Nanobody design against a GP-PDE domain-containing protein

The starting design was a 114-residue nanobody (VHH), modelled against a GP-PDE domain-containing protein from an unclassified member of Candidatus Omnitrophota. The target sequence may be only one domain of that protein. All structures and effects described here are unverified predictions from a structural model, not measurements.

Target: MVELDVQVTLDGRLVIFHDKRLERTTDGRGVLTHTRYADAARLDAGGWFHPRFSGERILLVSQALRRIPPRMGVNLELKRTAAPRPLIRRLLRLLRHVPKQRRILLSSFDPGLIRLAASSRRPRALICRAQPDRSLRQAIRLGCAAWHPFHTLVTPRRVAAAHAAGLRVHAWTVDEVRAARRLTRMGVDGIFTNDPARLARISR

Starting design: QVQLVESGGGLVQVGGSLRLSCVVSGSVDDIYYIGWYRQAPGKRREMVADIDSFGTILYAGSVKGRFTISRDNAKKTSYLQMNNVKPEDTGVYYCRLYYDKHYWGQGTQVTVSS

In silico complex, binder last:
């Protein structure tokens, strides 16, 4: 399964983009949610990484889904946004045209976005960076299929509590073998890794 | 609307076998995962086995090699084959599925006697 960072433009288009602002990873300036898609689509999103990738563009979620093999699962991470309702409205519209056999997971740090996404009828996951016991209770109340804690927040007790409520536990971000083995012994159901080369080889 | 009905529970001797069934009724065509949980007296409910829509199967360490989960999508049914049962396998076994939220069955009692 591959993970895509999802944001919404000023005019309500769903794009793949990690940061709130354009400056770090494009030649543009400003806040993505205050940028029209036509303007965002002209930006160079590759040159920041290496000059040979100059000319790479910010993709629509729909474009990214067409490029991903149909059998590959996709985790759409809904980024925190000042425009939660426009994001969810466009997401629901997009998902009506995606076959149910296409394995889509919706995740977010924002429990409000997870709540709004309930009508998609896709599995949902709450991502946790802090306050793990509160976050797990929220994931249960929201009807999430999974709980995605930062790996240092994982304990055997919390895994057992998640499993007792029927949730799977996926820890992030795990790049060391020792940490992955320790988490697996605790009963963690999956891990996320931040290795770009591994993303091309990993089917999750 | 969505209902889960477990069957196949009962008495079984140590080392014996038992097959549990869970039939799903209602309009459910996108089950994310379906599985079996159990609760012994005075203990927390625990996962026994689970299978997702990708065919990924999870087993609790205590049942690996002895229990087998399967599903028949046409019949909307999940099975738990319990082999070489132990006294610690005694408890109420619940079917659970995830469609848009978690749905739980009423449970079926399994009692392992020596």
């Amino acid at each position: 399964m591959v993970e895509l960072d999802v944001q919404v433009t000023l005019d309500g288009r769903l794009v793949i983009f990690h940061d709130k602002r354009l400056e770090r990873t494009t030649d543009g300036r400003g806040v993505l949610t205050h940028t029209r898609y036509a303007d965002a689509a002209r930006l160079d999103a590759g040159g920041w990484f290496h000059p040979r990738f100059s000319g790479e563009r910010i993709l629509l979620v729909s474009q990214a889904l067409r490029r991903i093999p149909p059998r590959m699962g996709v985790n759409l991470e809904l980024k925190r946004t000042a425009a939660p309702r426009p994001l969810i409205r466009r997401l629901l519209r997009l998902l009506r045209h995606v076959p149910k056999q296409r394995r889509i997971l919706l995740s977010s740090f924002d429990p409000g976005l997870i709540r709004l996404a309930a009508s998609s009828r896709r599995p949902r996951a709450l991502i946790c960076r802090a306050q793990p016991d509160r976050s797990l209770r929220q994931a249960i109340r929201l009807g999430c299929a999974a709980w995605h804690p930062f790996h240092t927040l994982v304990t055997p007790r919390r895994v057992a509590a998640a499993h007792a409520a029927g949730l799977r536990v996926h820890a992030w971000t795990v790049d060391e073998v020792r940490a992955a083995r320790r988490l697996t012994r605790m009963g963690v159901d999956g891990i996320f890794t931040n290795d770009p080369a591994r993303l091309a080889r990993i089917s999750r | 609307q969505v209902q889960l009905v477990e069957s196949g529970g009962g008495l079984v001797q140590v080392g014996g076998s038992l097959r549990l069934s869970c039939v799903v009724s209602g309009s459910v065509d996108d089950i994310y995962y379906i599985g079996w949980y159990r609760q012994a007296p005075g203990k927390r409910r625990e996962m026994v086995a689970d299978i997702d829509s990708f065919g990924t199967i999870l087993y609790a360490g205590s049942v690996k090699g002895r229990f087998t989960i399967s599903r028949d999508n046409a019949k909307k049914t999940s099975y738990l084959q319990m082999n070489n049962v132990k006294p610690e396998d005694t408890g109420v076994y619940y079917c659970r599925l995830y469609y848009d939220k978690h749905y739980w069955g009423q449970g079926t009692q399994v009692t392992v006697s020596s």

Residues are numbered sequentially along each chain, not by an antibody scheme. The nanobody sat on a patch where basic side chains surrounded small residues and exposed backbone. Its CDR1 reached the target's Lys100, Pro123, Ala145 and Arg168, while CDR2 met Arg103 and formed salt bridges to Arg168 through Asp50 and Asp52. CDR3 hydrogen-bonded to the target backbone at Arg124, Gly143, Cys144 and Gly166. The framework also took part, with Tyr37, Arg44, Arg45 and Trp104 lying against the target helix that carries Ala161, Ala164 and Ala165, and against Gly166 just beyond it. This design was the first lead, and each trial was made from, and compared with, the current lead.

Trial 1. Y33R in CDR1 and D100Y in CDR3 together had a strongly negative predicted effect and were dropped. The binder's Tyr33 had packed on the target's Ala145 and Arg168, and its Asp100 had made a backbone hydrogen bond to Arg124. The variant could not be placed reliably, so its contacts were unknown. An arginine beside Arg168 might have been repelled, and a tyrosine might have crowded the CDR3 loop, but the trial did not separate the two.

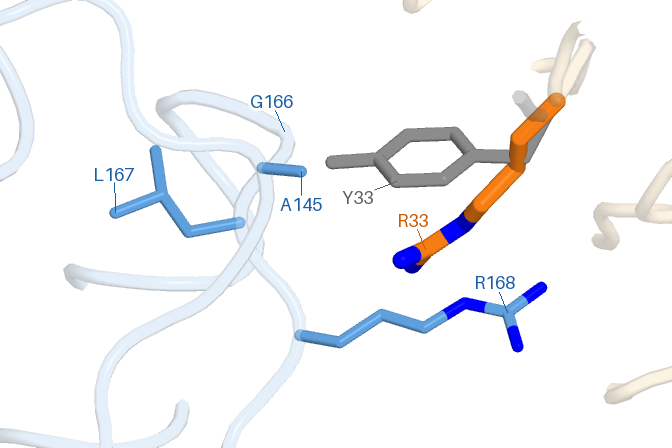
Y33R laid onto the earlier design's pose near Ala145 and Arg168, with the old side chain in gray, the new one in orange and the target's residues in blue. Each close-up shows one of several predicted models, with close polar atoms joined by dashes; some don't hold up in repeat predictions, and the text doesn't count them.

Trial 2. With Y98D in CDR3, computed binding went down sharply, and Tyr98 stayed. Its ring had lain against the target's Pro123, Cys144 and Ala145, and the residue had hydrogen-bonded to the backbone of Gly143. No dependable pose emerged with aspartate. A short, charged side chain was probably a poor match for this largely nonpolar spot, even with arginines nearby.

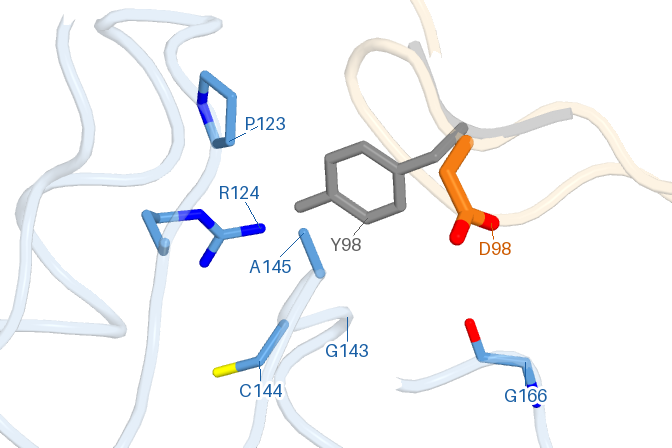
Y98D superimposed on the earlier design's pose, with the target's Pro123, Gly143, Cys144 and Ala145.

Trial 3. The pairing of D30N in CDR1 with R96E in CDR3 was heavily disfavored by the calculation, and neither was kept. The binder's Asp30 had formed a salt bridge with the target's Lys100, and its Arg96 had hydrogen-bonded to the backbone of Gly166. The model found no convincing placement for the variant. Asparagine lacks the charge for a salt bridge, and glutamate cannot donate a hydrogen bond to a backbone carbonyl as arginine can, so either change could have contributed.

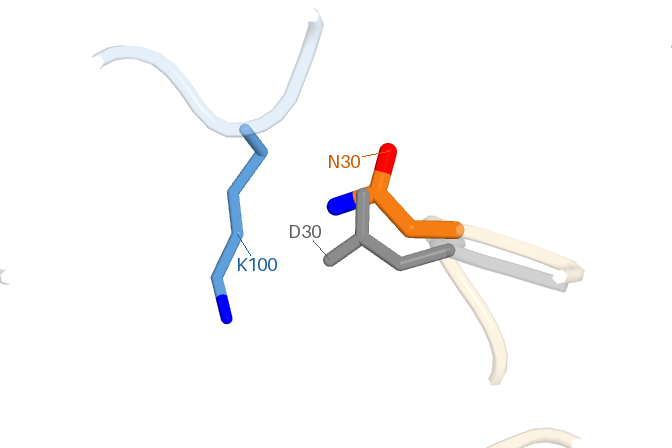
D30N placed on the earlier design's pose beside the target's Lys100.

Trial 4. L58H in CDR2 left computed binding about the same, and the current lead stood. Leu58 had packed on the target's Arg168 and Asp189, whereas histidine only grazed Arg168. Elsewhere, the binder's Tyr33 lost its contact with Ala145 and its His102 lost that with Leu167. The neutral result suggested that these contacts, and the leucine's own, contributed little.

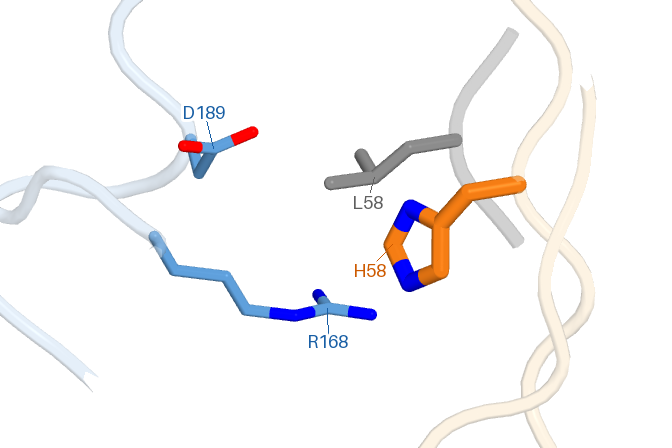
L58H next to the target's Arg168 and Asp189.

Trial 5. Y98T was predicted to diminish binding greatly and was discarded. The variant's position on the target was uncertain. Threonine is uncharged and keeps a hydroxyl, but was probably too short to cover the target's Pro123, Cys144 and Ala145 and reach Gly143 as tyrosine had. Charge alone was therefore unlikely to explain the aspartate result.

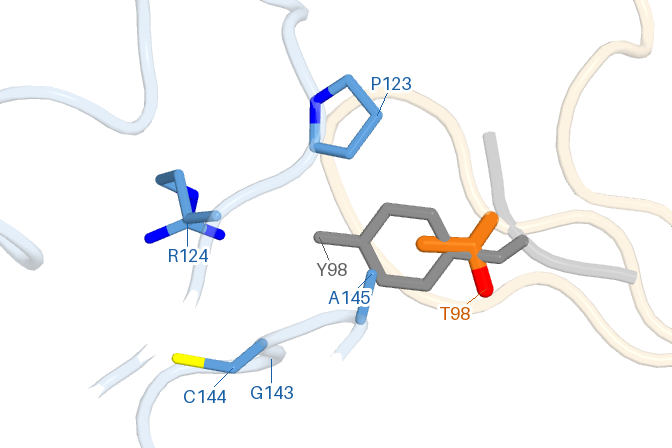
Y98T with the target's Pro123, Gly143, Cys144 and Ala145.

Trial 6. The predicted effect of Y98Q was negative, though less so than for aspartate or threonine, and Tyr98 was again retained. This variant also lacked a trustworthy pose. Glutamine's greater length may have recovered some reach, but it offers no broad ring to lay against the target's Pro123. All three replacements pointed to a need for tyrosine's size and flat surface.

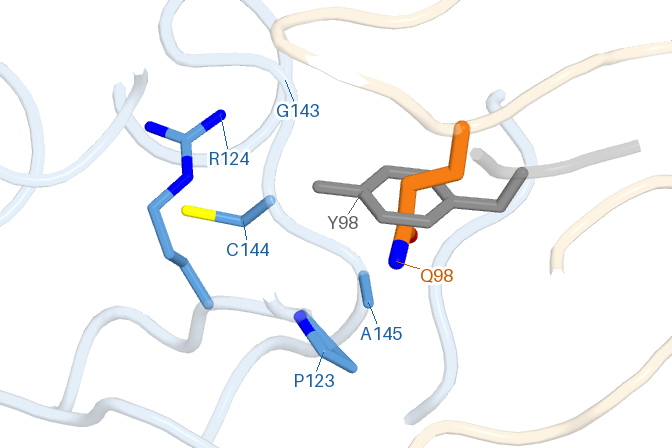
Y98Q among the target's Pro123, Arg124, Gly143, Cys144 and Ala145.

Trial 7. Computed binding went up with D30F in CDR1 and L58Y in CDR2, and the variant became the current lead. The binder's Phe30 gave up the salt bridge to the target's Lys100 but packed on both Lys100 and Gln101. Tyr58 no longer touched Asp189, but packed on Arg168 and added a hydrogen bond to it. The binder's Tyr33 lost its contact with Ala145. Aromatic rings can lie along the long side chains of lysine and arginine, which may have helped at either site, though neither change was tested alone.

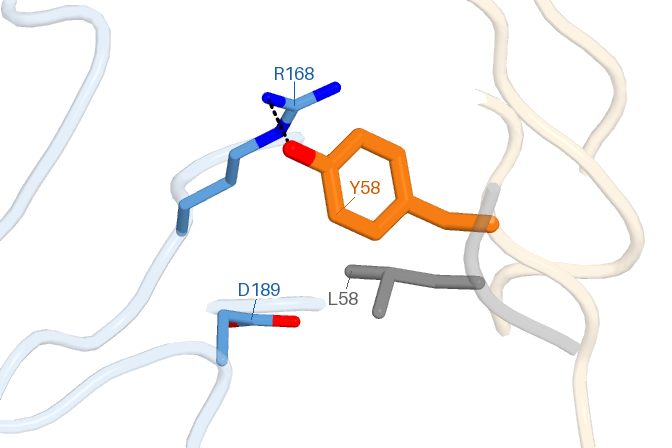
L58Y beside the target's Arg168 and Asp189.

Trial 8. Y33K in CDR1, combined with D50N in CDR2, was strongly disfavored by the calculation and was not carried forward. Both original residues had engaged the target's Arg168, Tyr33 by packing and Asp50 through a salt bridge. The variant could not be docked with any certainty. Adding a positive charge and removing a negative one beside the same arginine plausibly turned attraction into repulsion. As in trial 1, the share due to position 33 was unknown.

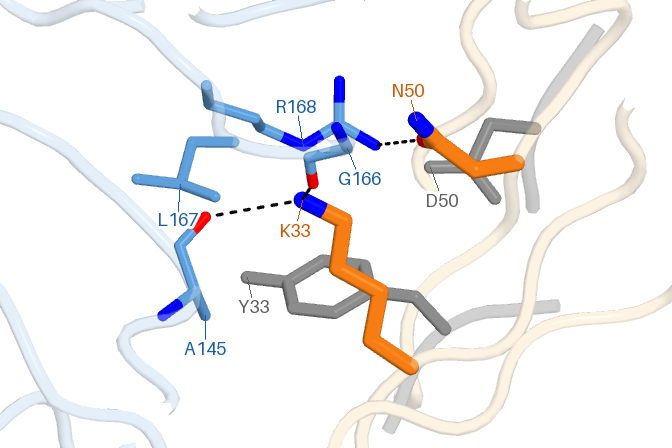
Y33K and D50N near the target's Ala145, Gly166, Leu167 and Arg168.

Trial 9. F30Y in CDR1 and Y99D in CDR3 were together predicted to diminish binding, so the current lead was unchanged. Tyr30 packed on the target's Lys100 and Gln101 just as phenylalanine had. The binder's Tyr99 had packed on and hydrogen-bonded to Arg121, and Asp99 replaced this with a salt bridge. The binder's Asp29 and Asp100 also paired with Arg121, while Tyr58 lost its packing on Arg168. Acids clustered around one arginine may have competed for it and repelled one another.

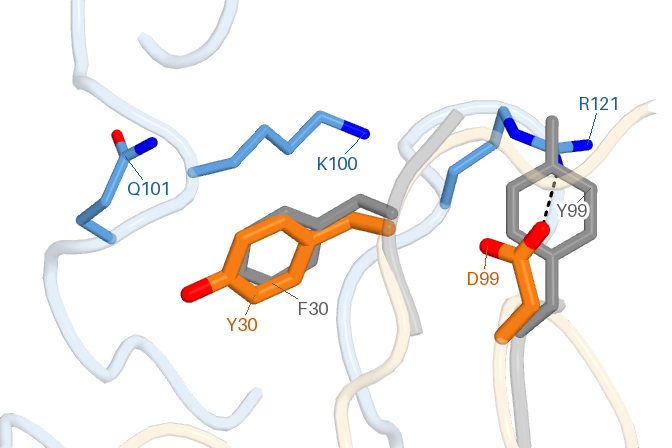
F30Y and Y99D with the target's Lys100, Gln101 and Arg121.

Trial 10. F54Y in CDR2 had a positive predicted effect and was adopted into the current lead. Phe54 had packed on the target's Arg103. Tyrosine kept that packing and added hydrogen bonds to the backbone of Gln101 and Arg103, although the binder's Asp29 lost a salt bridge with Lys100. The extra hydroxyl probably helped by engaging the loop's exposed backbone without sacrificing the ring.

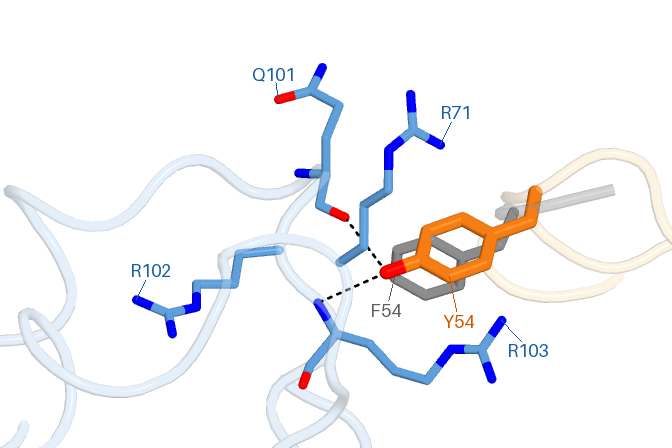
F54Y against the target's Arg71, Gln101, Arg102 and Arg103.

Trial 11. When Y99D was made alone, computed binding went down, and Tyr99 was kept. Aspartate again traded the tyrosine's packing and hydrogen bond for a salt bridge with the target's Arg121, and the binder's Asp29 regained its bridge to Lys100. Exposed ion pairs often add little because both partners are already well solvated, so the ring was probably worth more. This change could by itself have accounted for trial 9.

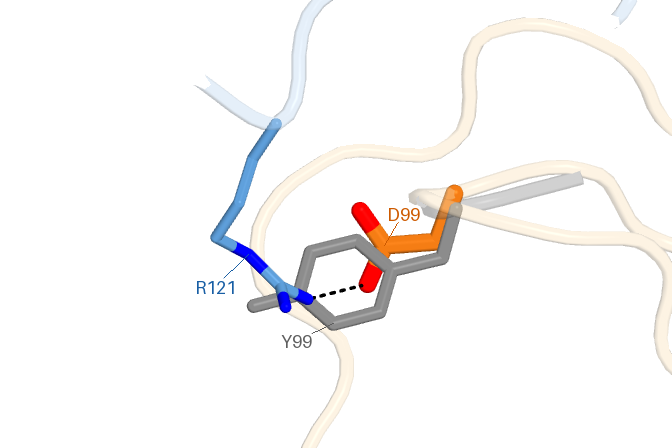
Y99D beside the target's Arg121.

Trial 12. The calculation disfavored D29S in CDR1 together with Y99D, and both were dropped. The binder's Asp29 had only brushed the target's Lys100 and Arg121, while Ser29 packed on Arg121. Asp99 once more formed a salt bridge there in place of the tyrosine's contacts. Removing a neighboring acid did not rescue Y99D, which argued for the lost ring, rather than crowded charges, as the main cost.

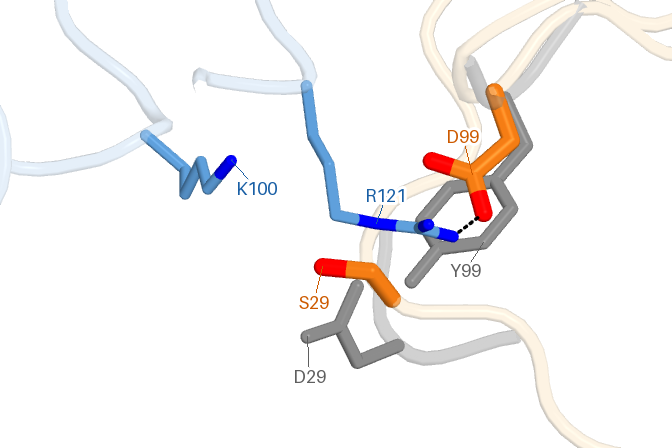
D29S and Y99D near the target's Lys100 and Arg121.

Trial 13. For D29A, the predicted effect was strongly negative, and Asp29 remained. Alanine made no lasting contact with the target, but aspartate had itself only skimmed Lys100 and Arg121, so local contacts did not explain so large a drop. Farther away, the binder's Arg44 and Arg45 lost their packing on Ala161 and Ala164, and Arg96 lost its hydrogen bond to Gly166. A polar residue at position 29 may have helped to hold the shape of CDR1 or the overall seating.

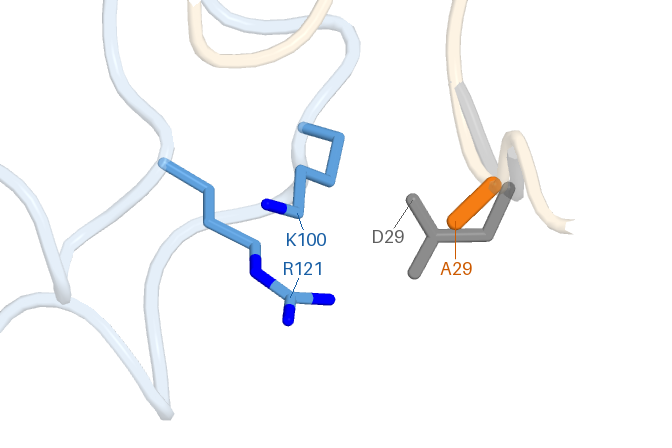
D29A with the target's Lys100 and Arg121.

Trial 14. D100G in CDR3 was predicted to boost binding, and this variant took over as the current lead. By then the binder's Asp100 packed on the target's Arg121 as well as making its backbone hydrogen bond to Arg124. Glycine kept that bond and added a backbone-to-backbone one with Arg121. The binder's Tyr32 exchanged a hydrogen bond to the Arg121 backbone for packing on Arg121 and Arg122, and Asp29 formed its salt bridge with Lys100 again. Glycine's small size and flexibility probably let the two backbones fit more closely.

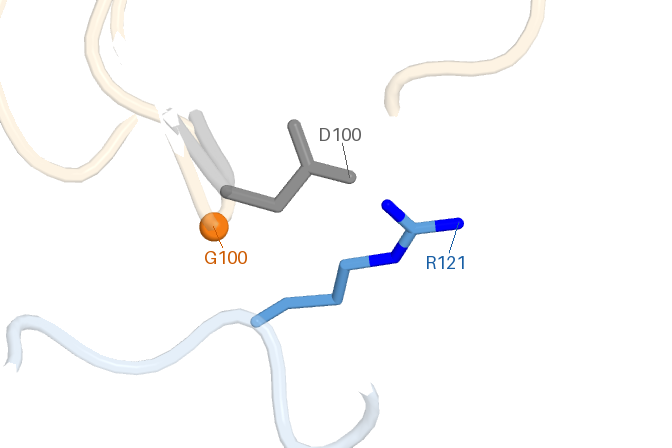
D100G next to the target's Arg121.

Trial 15. H102I in CDR3 was disfavored by the calculation, leaving His102 in place. Histidine had hydrogen-bonded to the backbone of the target's Cys144 and packed on Gly166. Isoleucine packed on Gly166 and Leu167, but its side chain cannot form hydrogen bonds. The binder's Tyr33 regained contact with Ala145, while Arg44 and Trp104 lost theirs with Ala160 and Ala165. The added nonpolar packing apparently did not make up for the lost bond and the looser contact with the helix.

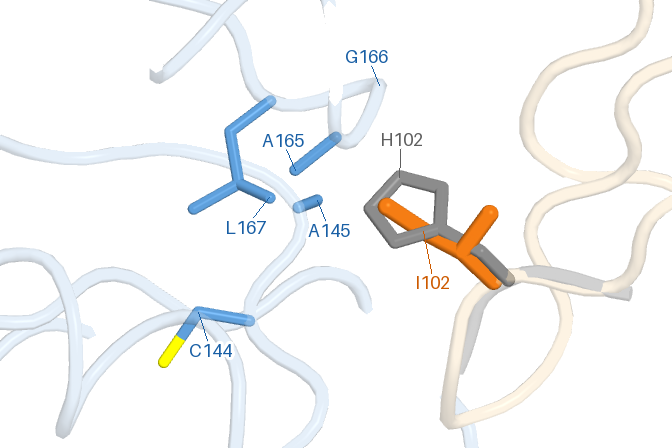
H102I among the target's Cys144, Ala145, Ala165, Gly166 and Leu167.

The best design overall came from trial 14 and carried D30F, F54Y, L58Y and D100G. Its predicted binding was far better than that of the starting design, and its interface was modelled with confidence.

Final design: QVQLVESGGGLVQVGGSLRLSCVVSGSVDFIYYIGWYRQAPGKRREMVADIDSYGTIYYAGSVKGRFTISRDNAKKTSYLQMNNVKPEDTGVYYCRLYYGKHYWGQGTQVTVSS

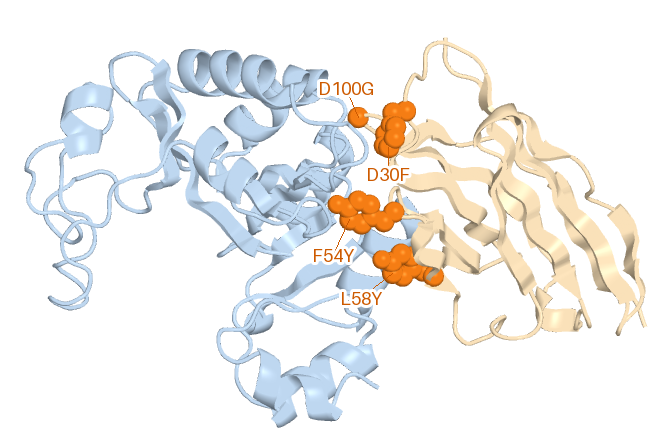
The whole final complex, with the target in pale blue, the binder in pale orange and the side chains that differ from the start as orange spheres.

Some contacts had shifted along the way. In the final model, the binder's Asp52 paired with the target's Arg103 instead of Arg168, and Tyr58 packed on Arg168 without the hydrogen bond. Tyr54 bonded to the backbone of Pro70 and Arg103 and packed on Arg71 and the stretch from Gln101 to Arg103.

Against this target, the predictions favored aromatic packing and hydrogen bonds to exposed backbone. The clearest preferences were for the binder's Tyr98 over the target's Pro123, Cys144 and Ala145, Tyr99 along Arg121, and Tyr54 at the Arg103 loop. Phe30 by Lys100 and Tyr58 by Arg168 were supported only as a pair. The calculation also preferred glycine at binder position 100, where the backbones met, a hydrogen-bonding histidine at 102, and aspartate over alanine at 29. The favored designs all kept Tyr33 and Asp50 at the target's Arg168, Arg96 at Gly166, and the framework against the alanine-rich helix, though these were not tested individually.

The predictions argued against smaller polar residues at binder position 98, a purely nonpolar one at 102 and, less certainly, positive charge at 33. Although the site was rich in arginine and lysine, trading a well-packed tyrosine for an acid lowered computed binding even when a salt bridge formed.